# Nanobody variants against a DUF4367 domain-containing protein

The target was a DUF4367 domain-containing protein from Faecalibacterium.

Target sequence: IEMQLTYQMDGEPLEQLPNGYSDHYVPDGFERDYERGYDNEISFLHAYVDANDKSIFYYVDCSVIQDYGQIETFDNEHTVYERIKVGTADATLGTNNSGGRTGYVLVWEKDGISHTIIGKISREELLRIAESIS

Starting nanobody, numbered sequentially rather than by an antibody scheme: DVQLVESGGGLVQAGGSLRLSCAASGFTIGESYMYWGRQAPGKGREWVSGIKAFAGETYYADSVKGRFTISRDNAKNTLYLQMNNLKPEDTALYYCARLDVWDGGKLYWGQGTQVTVSS

However plausible, all structures and binding effects here were computed, not measured.

## 1. T28H, L99Y, V101D

The starting nanobody was the first baseline. Its T28, in CDR1, grazed target N76, while in CDR3, L99 rested on target Y59 and V101 on target Y59 and I118. The triple mutant was expected to bind far less avidly and was dropped. It could not be placed reliably on the target. Burying an aspartate against hydrophobic side chains may have been costly, though this step did not isolate it.

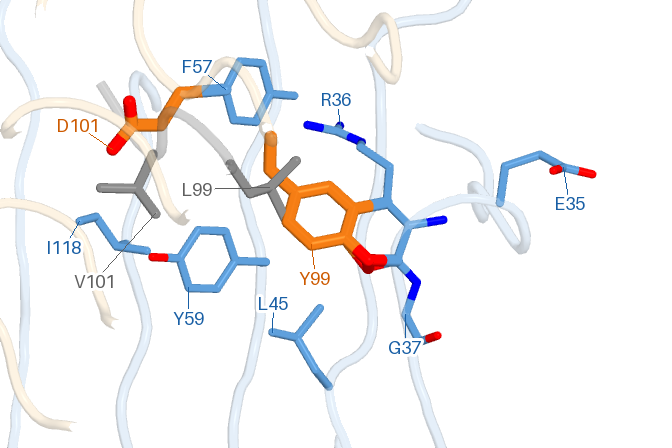
L99Y and V101D near target F57, Y59 and I118, with old side chains gray, new ones orange and target residues blue. Each close-up shows one of several predicted models, with close polar atoms joined by dashes; the text goes by what most predictions agree on, which may be fewer bonds.

## 2. T28S, Y35G, W102A

In CDR1, T28 brushed target N76, and Y35 brushed target Y38 and L45. CDR3's W102 lay against target N96, G103, Y104, V105 and I118, its backbone hydrogen-bonded to target K120. What these mutations produced was much weaker predicted binding, so the baseline stood. No dependable pose emerged. Removing the broad indole surface seemed the likeliest cause, but smaller residues at the other two sites could have contributed.

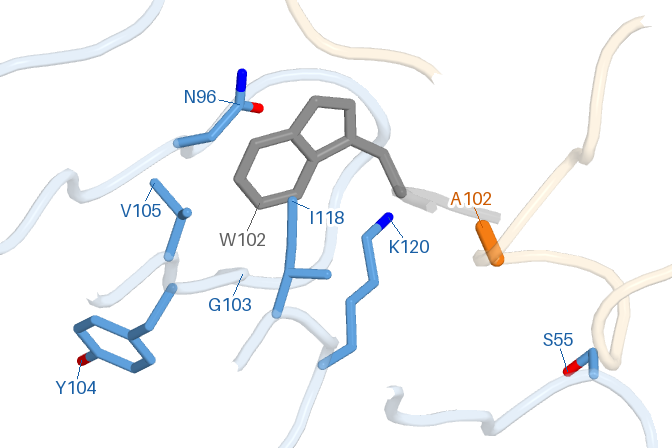
W102A, with the variant laid onto the baseline's pose, beside target N96, Y104, I118 and K120.

## 3. F54N, E57S, G105A

CDR2's F54 sat among target M3, F74, V105, V107 and I118, and nearby E57 leaned on target S63. The backbone of CDR3's G105 hydrogen-bonded to target R36. In the model, the combination seemed unfavorable to binding, and it was set aside. Its contacts were uncertain, but a small polar amide was plausibly a poor substitute for a phenyl ring on such a hydrophobic patch.

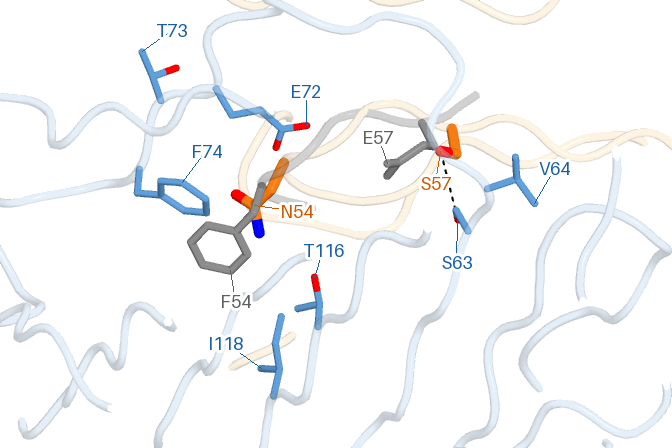
F54N and E57S with target S63, F74, T116 and I118.

## 4. D100I

D100, in CDR3, made only glancing contact with target Y59. Isoleucine rendered the modelled binder less sticky, and aspartate stayed. The mutant had no trustworthy pose, and the faint original contact did not explain the loss. The aspartate may have helped shape the loop.

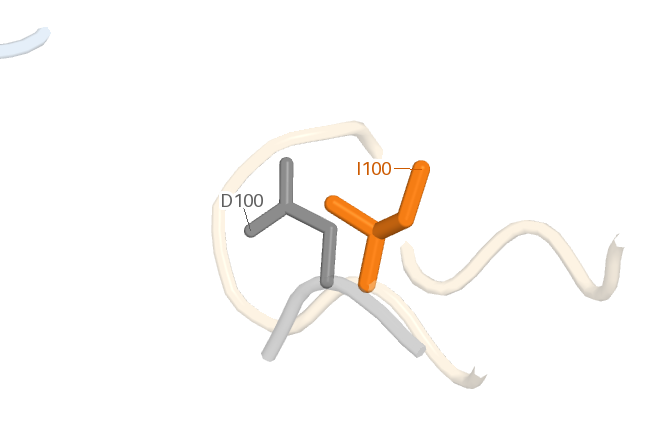
D100I, with no target residue close enough to be drawn.

## 5. Y33H, A55L, W102Y

CDR1's Y33 touched target L45 and D61, hydrogen-bonding to the latter. CDR2's A55 met target Y7, and binder W102 covered the patch around target G103. The verdict on this variant was poorer predicted binding, and it was not kept. Without a reliable placement, the loss could not be divided between the two shrunken aromatics and the added leucine.

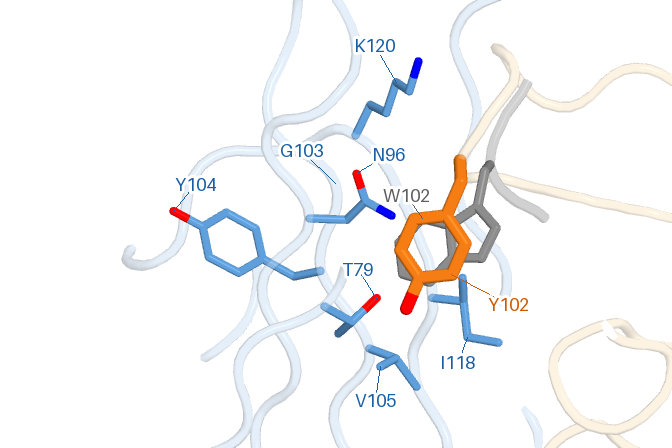
W102Y among target N96, G103, Y104, I118 and K120.

## 6. F54I

Binder F54, nestled against target strand residues including F74, V107 and I118, was now changed alone. The mutant was predicted to bind less avidly than the baseline, so phenylalanine remained. The new contacts could not be established. Since isoleucine is also hydrophobic, the site probably needed the reach or flat face of the ring as well.

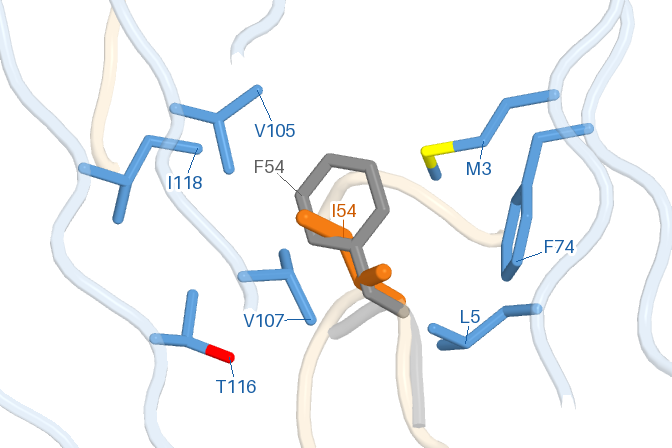
F54I, with the variant laid onto the baseline's pose, amid target M3, F74, V107 and I118.

## 7. Y35W, T58R, G105N

Binder Y35 skimmed target Y38 and L45, CDR2's T58 skimmed target Q66, and binder G105 held target R36 through its backbone. These mutations produced tighter computed binding and became the baseline.

W35 had no lasting target contact, while R58 formed a salt bridge with target D67. N105 kept the backbone bond, packed against target F57 and hydrogen-bonded to target Y59. Binder F54 lost touch with target M3 and V107. The added polar contacts may have helped, but no single mutation could be credited.

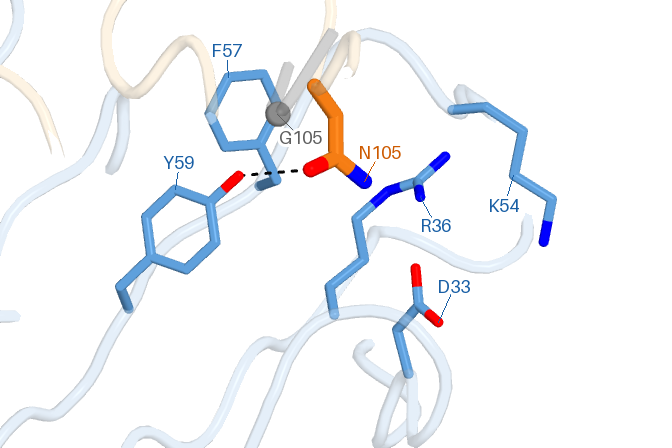
G105N beside target R36, F57 and Y59.

## 8. E57N, L99F, W102I

In the new baseline, E57 touched target S63 and hydrogen-bonded to target S114. Binder L99 met target Y59, and binder W102 spanned target N96, G103 to V105, and I118. The set appeared strongly unfavorable to predicted binding and was discarded. No convincing pose was found. As in steps 2 and 5, losing the tryptophan was a reasonable suspect, again confounded by other changes.

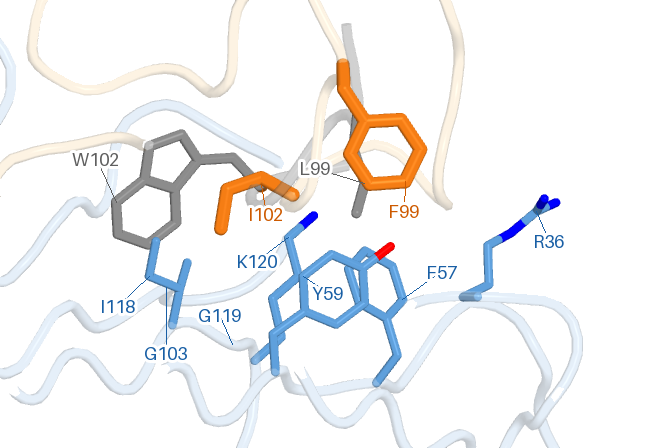
W102I and L99F near target F57, Y59, G103 and I118.

## 9. G30I, L99F, V101G

CDR1's G30 lightly touched target F74. Binder L99 and V101 shared target Y59, with V101 also reaching target I118. The mutations left the binder far less sticky in the prediction, and the baseline held. The binding geometry was unresolved. Glycine at 101 may have removed packing and loosened CDR3, while either larger residue could have crowded its neighbors.

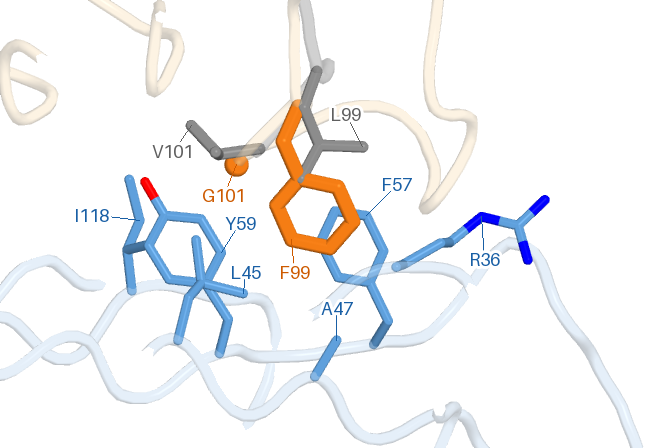
L99F and V101G with target L45, F57, Y59 and I118.

## 10. W35Y, A55Y, N105G

Two reversions accompanied a larger residue at binder position 55, where alanine touched only target Y7. Binder W35 lacked a steady partner, and binder N105 engaged target R36, F57 and Y59. The upshot was a variant predicted to bind better, which became the baseline with R58 still in place.

Y55 packed against target L5, Y7, V107, W108 and S114. Its backbone hydrogen-bonded to target Y7, and its hydroxyl to the backbone of target W108. Y35 grazed target L45, and G105 kept only the bond to target R36. Binder F54 regained target M3 and V107, though binder E57 lost its bond to target S114. Broader coverage of the target's strands was a plausible explanation, but the reversions were not tested separately.

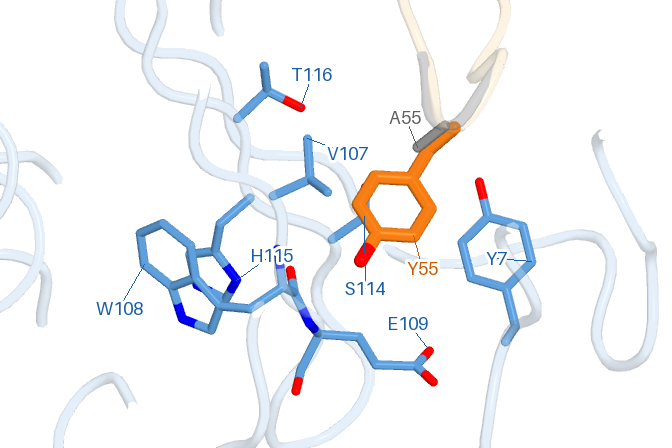
A55Y among target Y7, V107, W108 and S114.

## 11. Y33L

Binder Y33 lay against target L45 and D61 and hydrogen-bonded to that aspartate. The leucine mutant was expected to bind more avidly and was carried forward as the baseline.

L33 packed against target L45 and Y59. Binder K52 gained a hydrogen bond to target Y38 while losing one to the backbone of target C62. Binder E57 recovered its bond to target S114, and binder L99 shifted from target Y59 to F57. A compact hydrophobe apparently fitted this spot well enough to outweigh the lost tyrosine hydrogen bond.

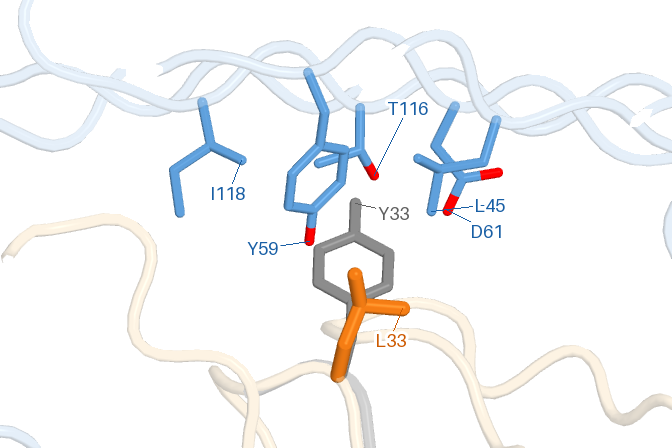
Y33L beside target L45, Y59 and D61.

## 12. F54I, E57D, R58K

In CDR2, F54 now contacted target M3, L5, F74, V105, V107, T116 and I118. Binder E57 engaged target S63 and S114, and binder R58 paired with target D67. What these conservative-looking swaps produced was much weaker modelled binding, and none was kept.

I54 reached only target L5, F74 and V107. D57 preserved the glutamate's contacts and added a hydrogen bond to target Y7, whereas K58 lost the salt bridge. Thinner packing at 54 probably contributed, consistent with step 6.

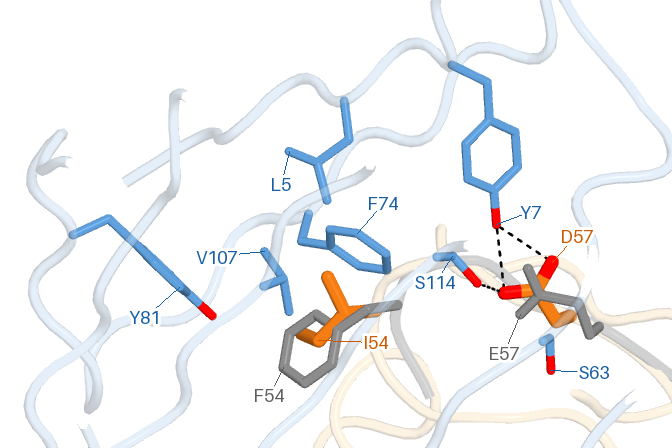
F54I and E57D with target L5, Y7, F74, V107 and S114.

## 13. L33P, Y55I, G56L

Binder L33 rested on target L45 and Y59, binder Y55 covered the patch around target V107 and W108, and CDR2's G56 brushed target Y7. Placed in the baseline, these mutations seemed highly unfavorable to computed binding and were rejected.

P33 retained only target Y59, and I55 only target Y7, while L56 found target Q70 and E72. The new contacts presumably could not repay the lost packing. Adding proline and removing glycine may also have strained the loops.

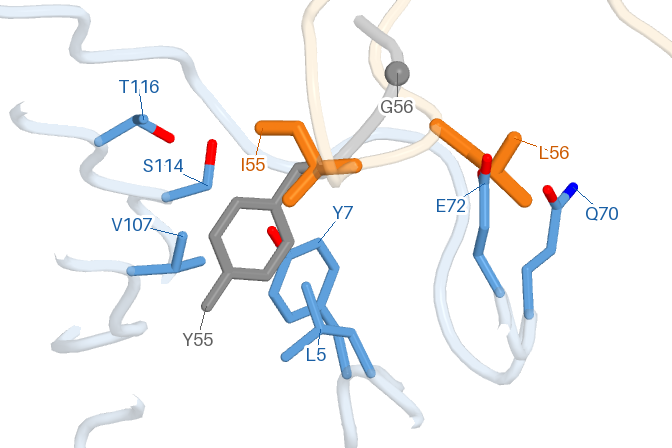
Y55I and G56L near target Y7, Q70, E72 and V107.

## 14. L33Y, Y59I, G105Q

Binder L33 touched target L45 and Y59. The binder's own Y59, in CDR2, leaned on target Y38, and its G105 backbone bonded to target R36. The changes were predicted to make the binder much less sticky, leaving the baseline in place.

Y33 resumed its earlier contacts, I59 still met target Y38, and Q105 added packing against target R36, V49 and F57. However, binder F54 lost target L5 and T116, and binder L99 lost target R36. Undoing step 11 likely hurt, though the contacts did not fully explain so large a drop.

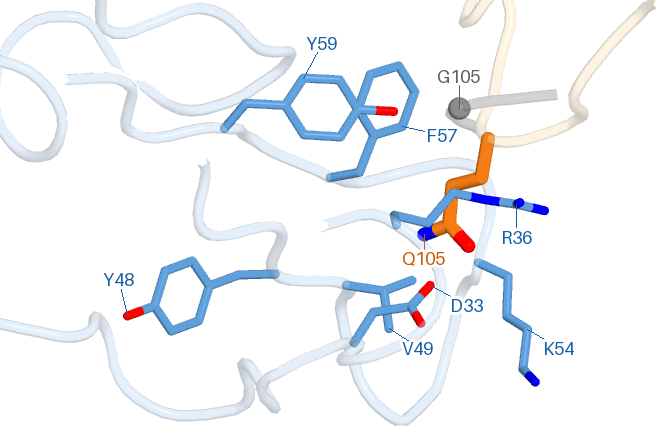
G105Q beside target R36, V49 and F57.

## 15. R58S

Binder R58 formed a salt bridge with D67 in a target loop. The prediction for the serine variant was about the same binding, and the baseline kept arginine. S58 made no persistent target contact. The bridge therefore seemed dispensable, perhaps because water competes well for exposed charges, which cautioned against crediting it for step 7.

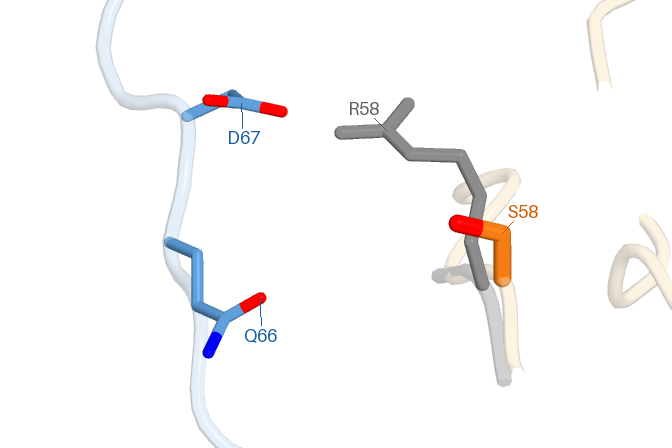
R58S near target Q66 and D67.

## 16. Y55F

Besides its ring contacts, binder Y55 hydrogen-bonded through its hydroxyl to the backbone of target W108 and E109. The phenylalanine mutant was expected to bind much as the baseline did, and tyrosine was retained. F55 still packed against target Y7, V107, W108 and S114 and kept the backbone bond to target Y7. The ring thus appeared to matter more than the hydroxyl.

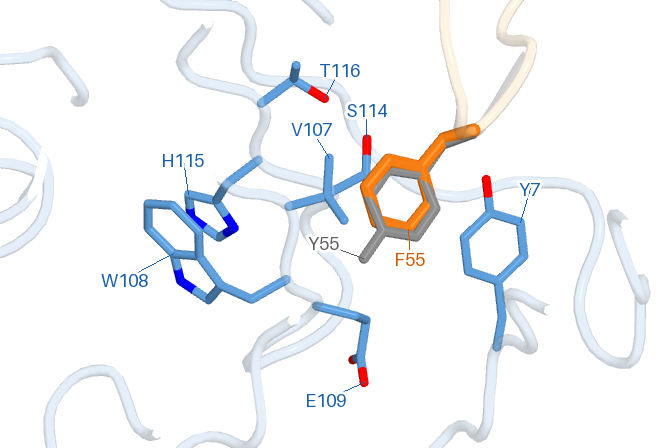
Y55F among target Y7, V107, W108 and E109.

## 17. Y55S, E57Y, V101M

Binder Y55 covered the patch around target W108, binder E57 engaged target S63 and S114, and binder V101 sat on target F57, Y59 and I118. The mutations yielded far weaker predicted binding and were dropped.

S55 barely reached the target, Y57 lay against target I42, S43, S63 and Q66, and M101 kept target Y59 and I118 but not F57. Binder F54 also lost target I118. Removing the ring at 55 was a likely cost, although it was not isolated.

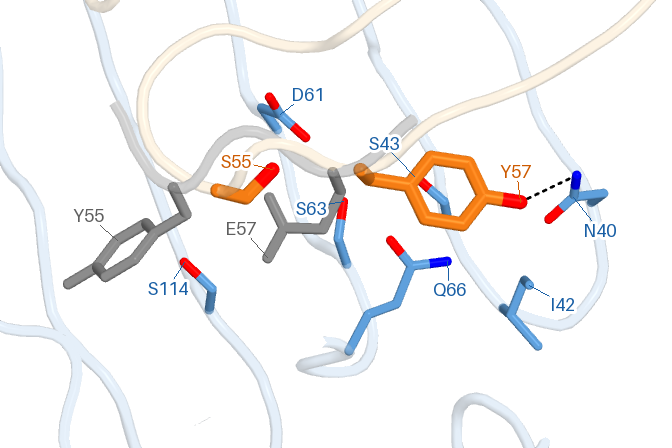
Y55S and E57Y with target I42, S43, S63, Q66 and S114.

## 18. T28R, R58F, W102Y

Binder T28 grazed target D75 and N76, and binder R58 paired with target D67. Binder W102 lay across target N96, G103, Y104 and I118 to K120. The combination seemed very unfavorable to modelled binding, and the baseline was unchanged.

R28 found no stable partner, and F58 only brushed target D67. Y102 kept the backbone bond to target K120 but packed only against target N96, G103 and I118. Framework R72 of the binder lost its salt bridge to target E72. The smaller ring and that lost bridge may both have mattered.

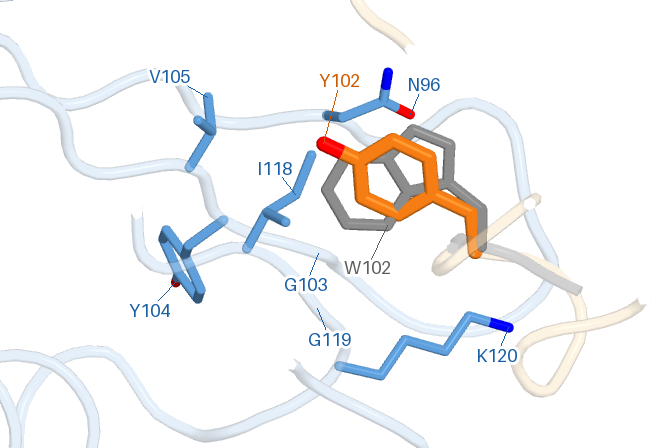
W102Y beside target N96, G103, Y104, I118 and K120.

## The best design and what the target wants

The best design came from step 11 and differed from the start by Y33L, A55Y and T58R. It was predicted to bind far better than the start, with moderate confidence in the modelled interface.

Final sequence: DVQLVESGGGLVQAGGSLRLSCAASGFTIGESLMYWGRQAPGKGREWVSGIKAFYGERYYADSVKGRFTISRDNAKNTLYLQMNNLKPEDTALYYCARLDVWDGGKLYWGQGTQVTVSS

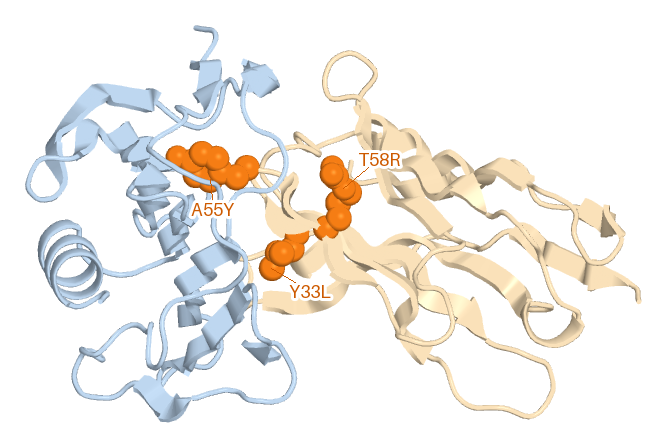
The whole final complex, with the target pale blue, the binder pale orange and the side chains that differ from the start as orange spheres.

The predictions favored hydrophobic coverage of the target's strands by all three binder loops. In CDR2, that meant phenylalanine at 54 and an aromatic ring at 55, either tyrosine or phenylalanine. CDR1 did better with leucine than tyrosine at 33. In CDR3, the favored designs kept L99, V101 and the broad ring of W102, although these were only ever changed alongside other residues.

Polar contacts surrounded this core. Binder K52 and R72 paired with target D61 and E72, respectively, and binder E31 hydrogen-bonded to target N76 and Y81, but none of the three was mutated. Binder position 58 tolerated serine in place of its charge.

The predictions argued against isoleucine at binder position 54 or 100. With less certainty about individual causes, they also disfavored combinations that shrank W102, removed the ring at 55, or replaced the compact aliphatic side chains at 99 and 101.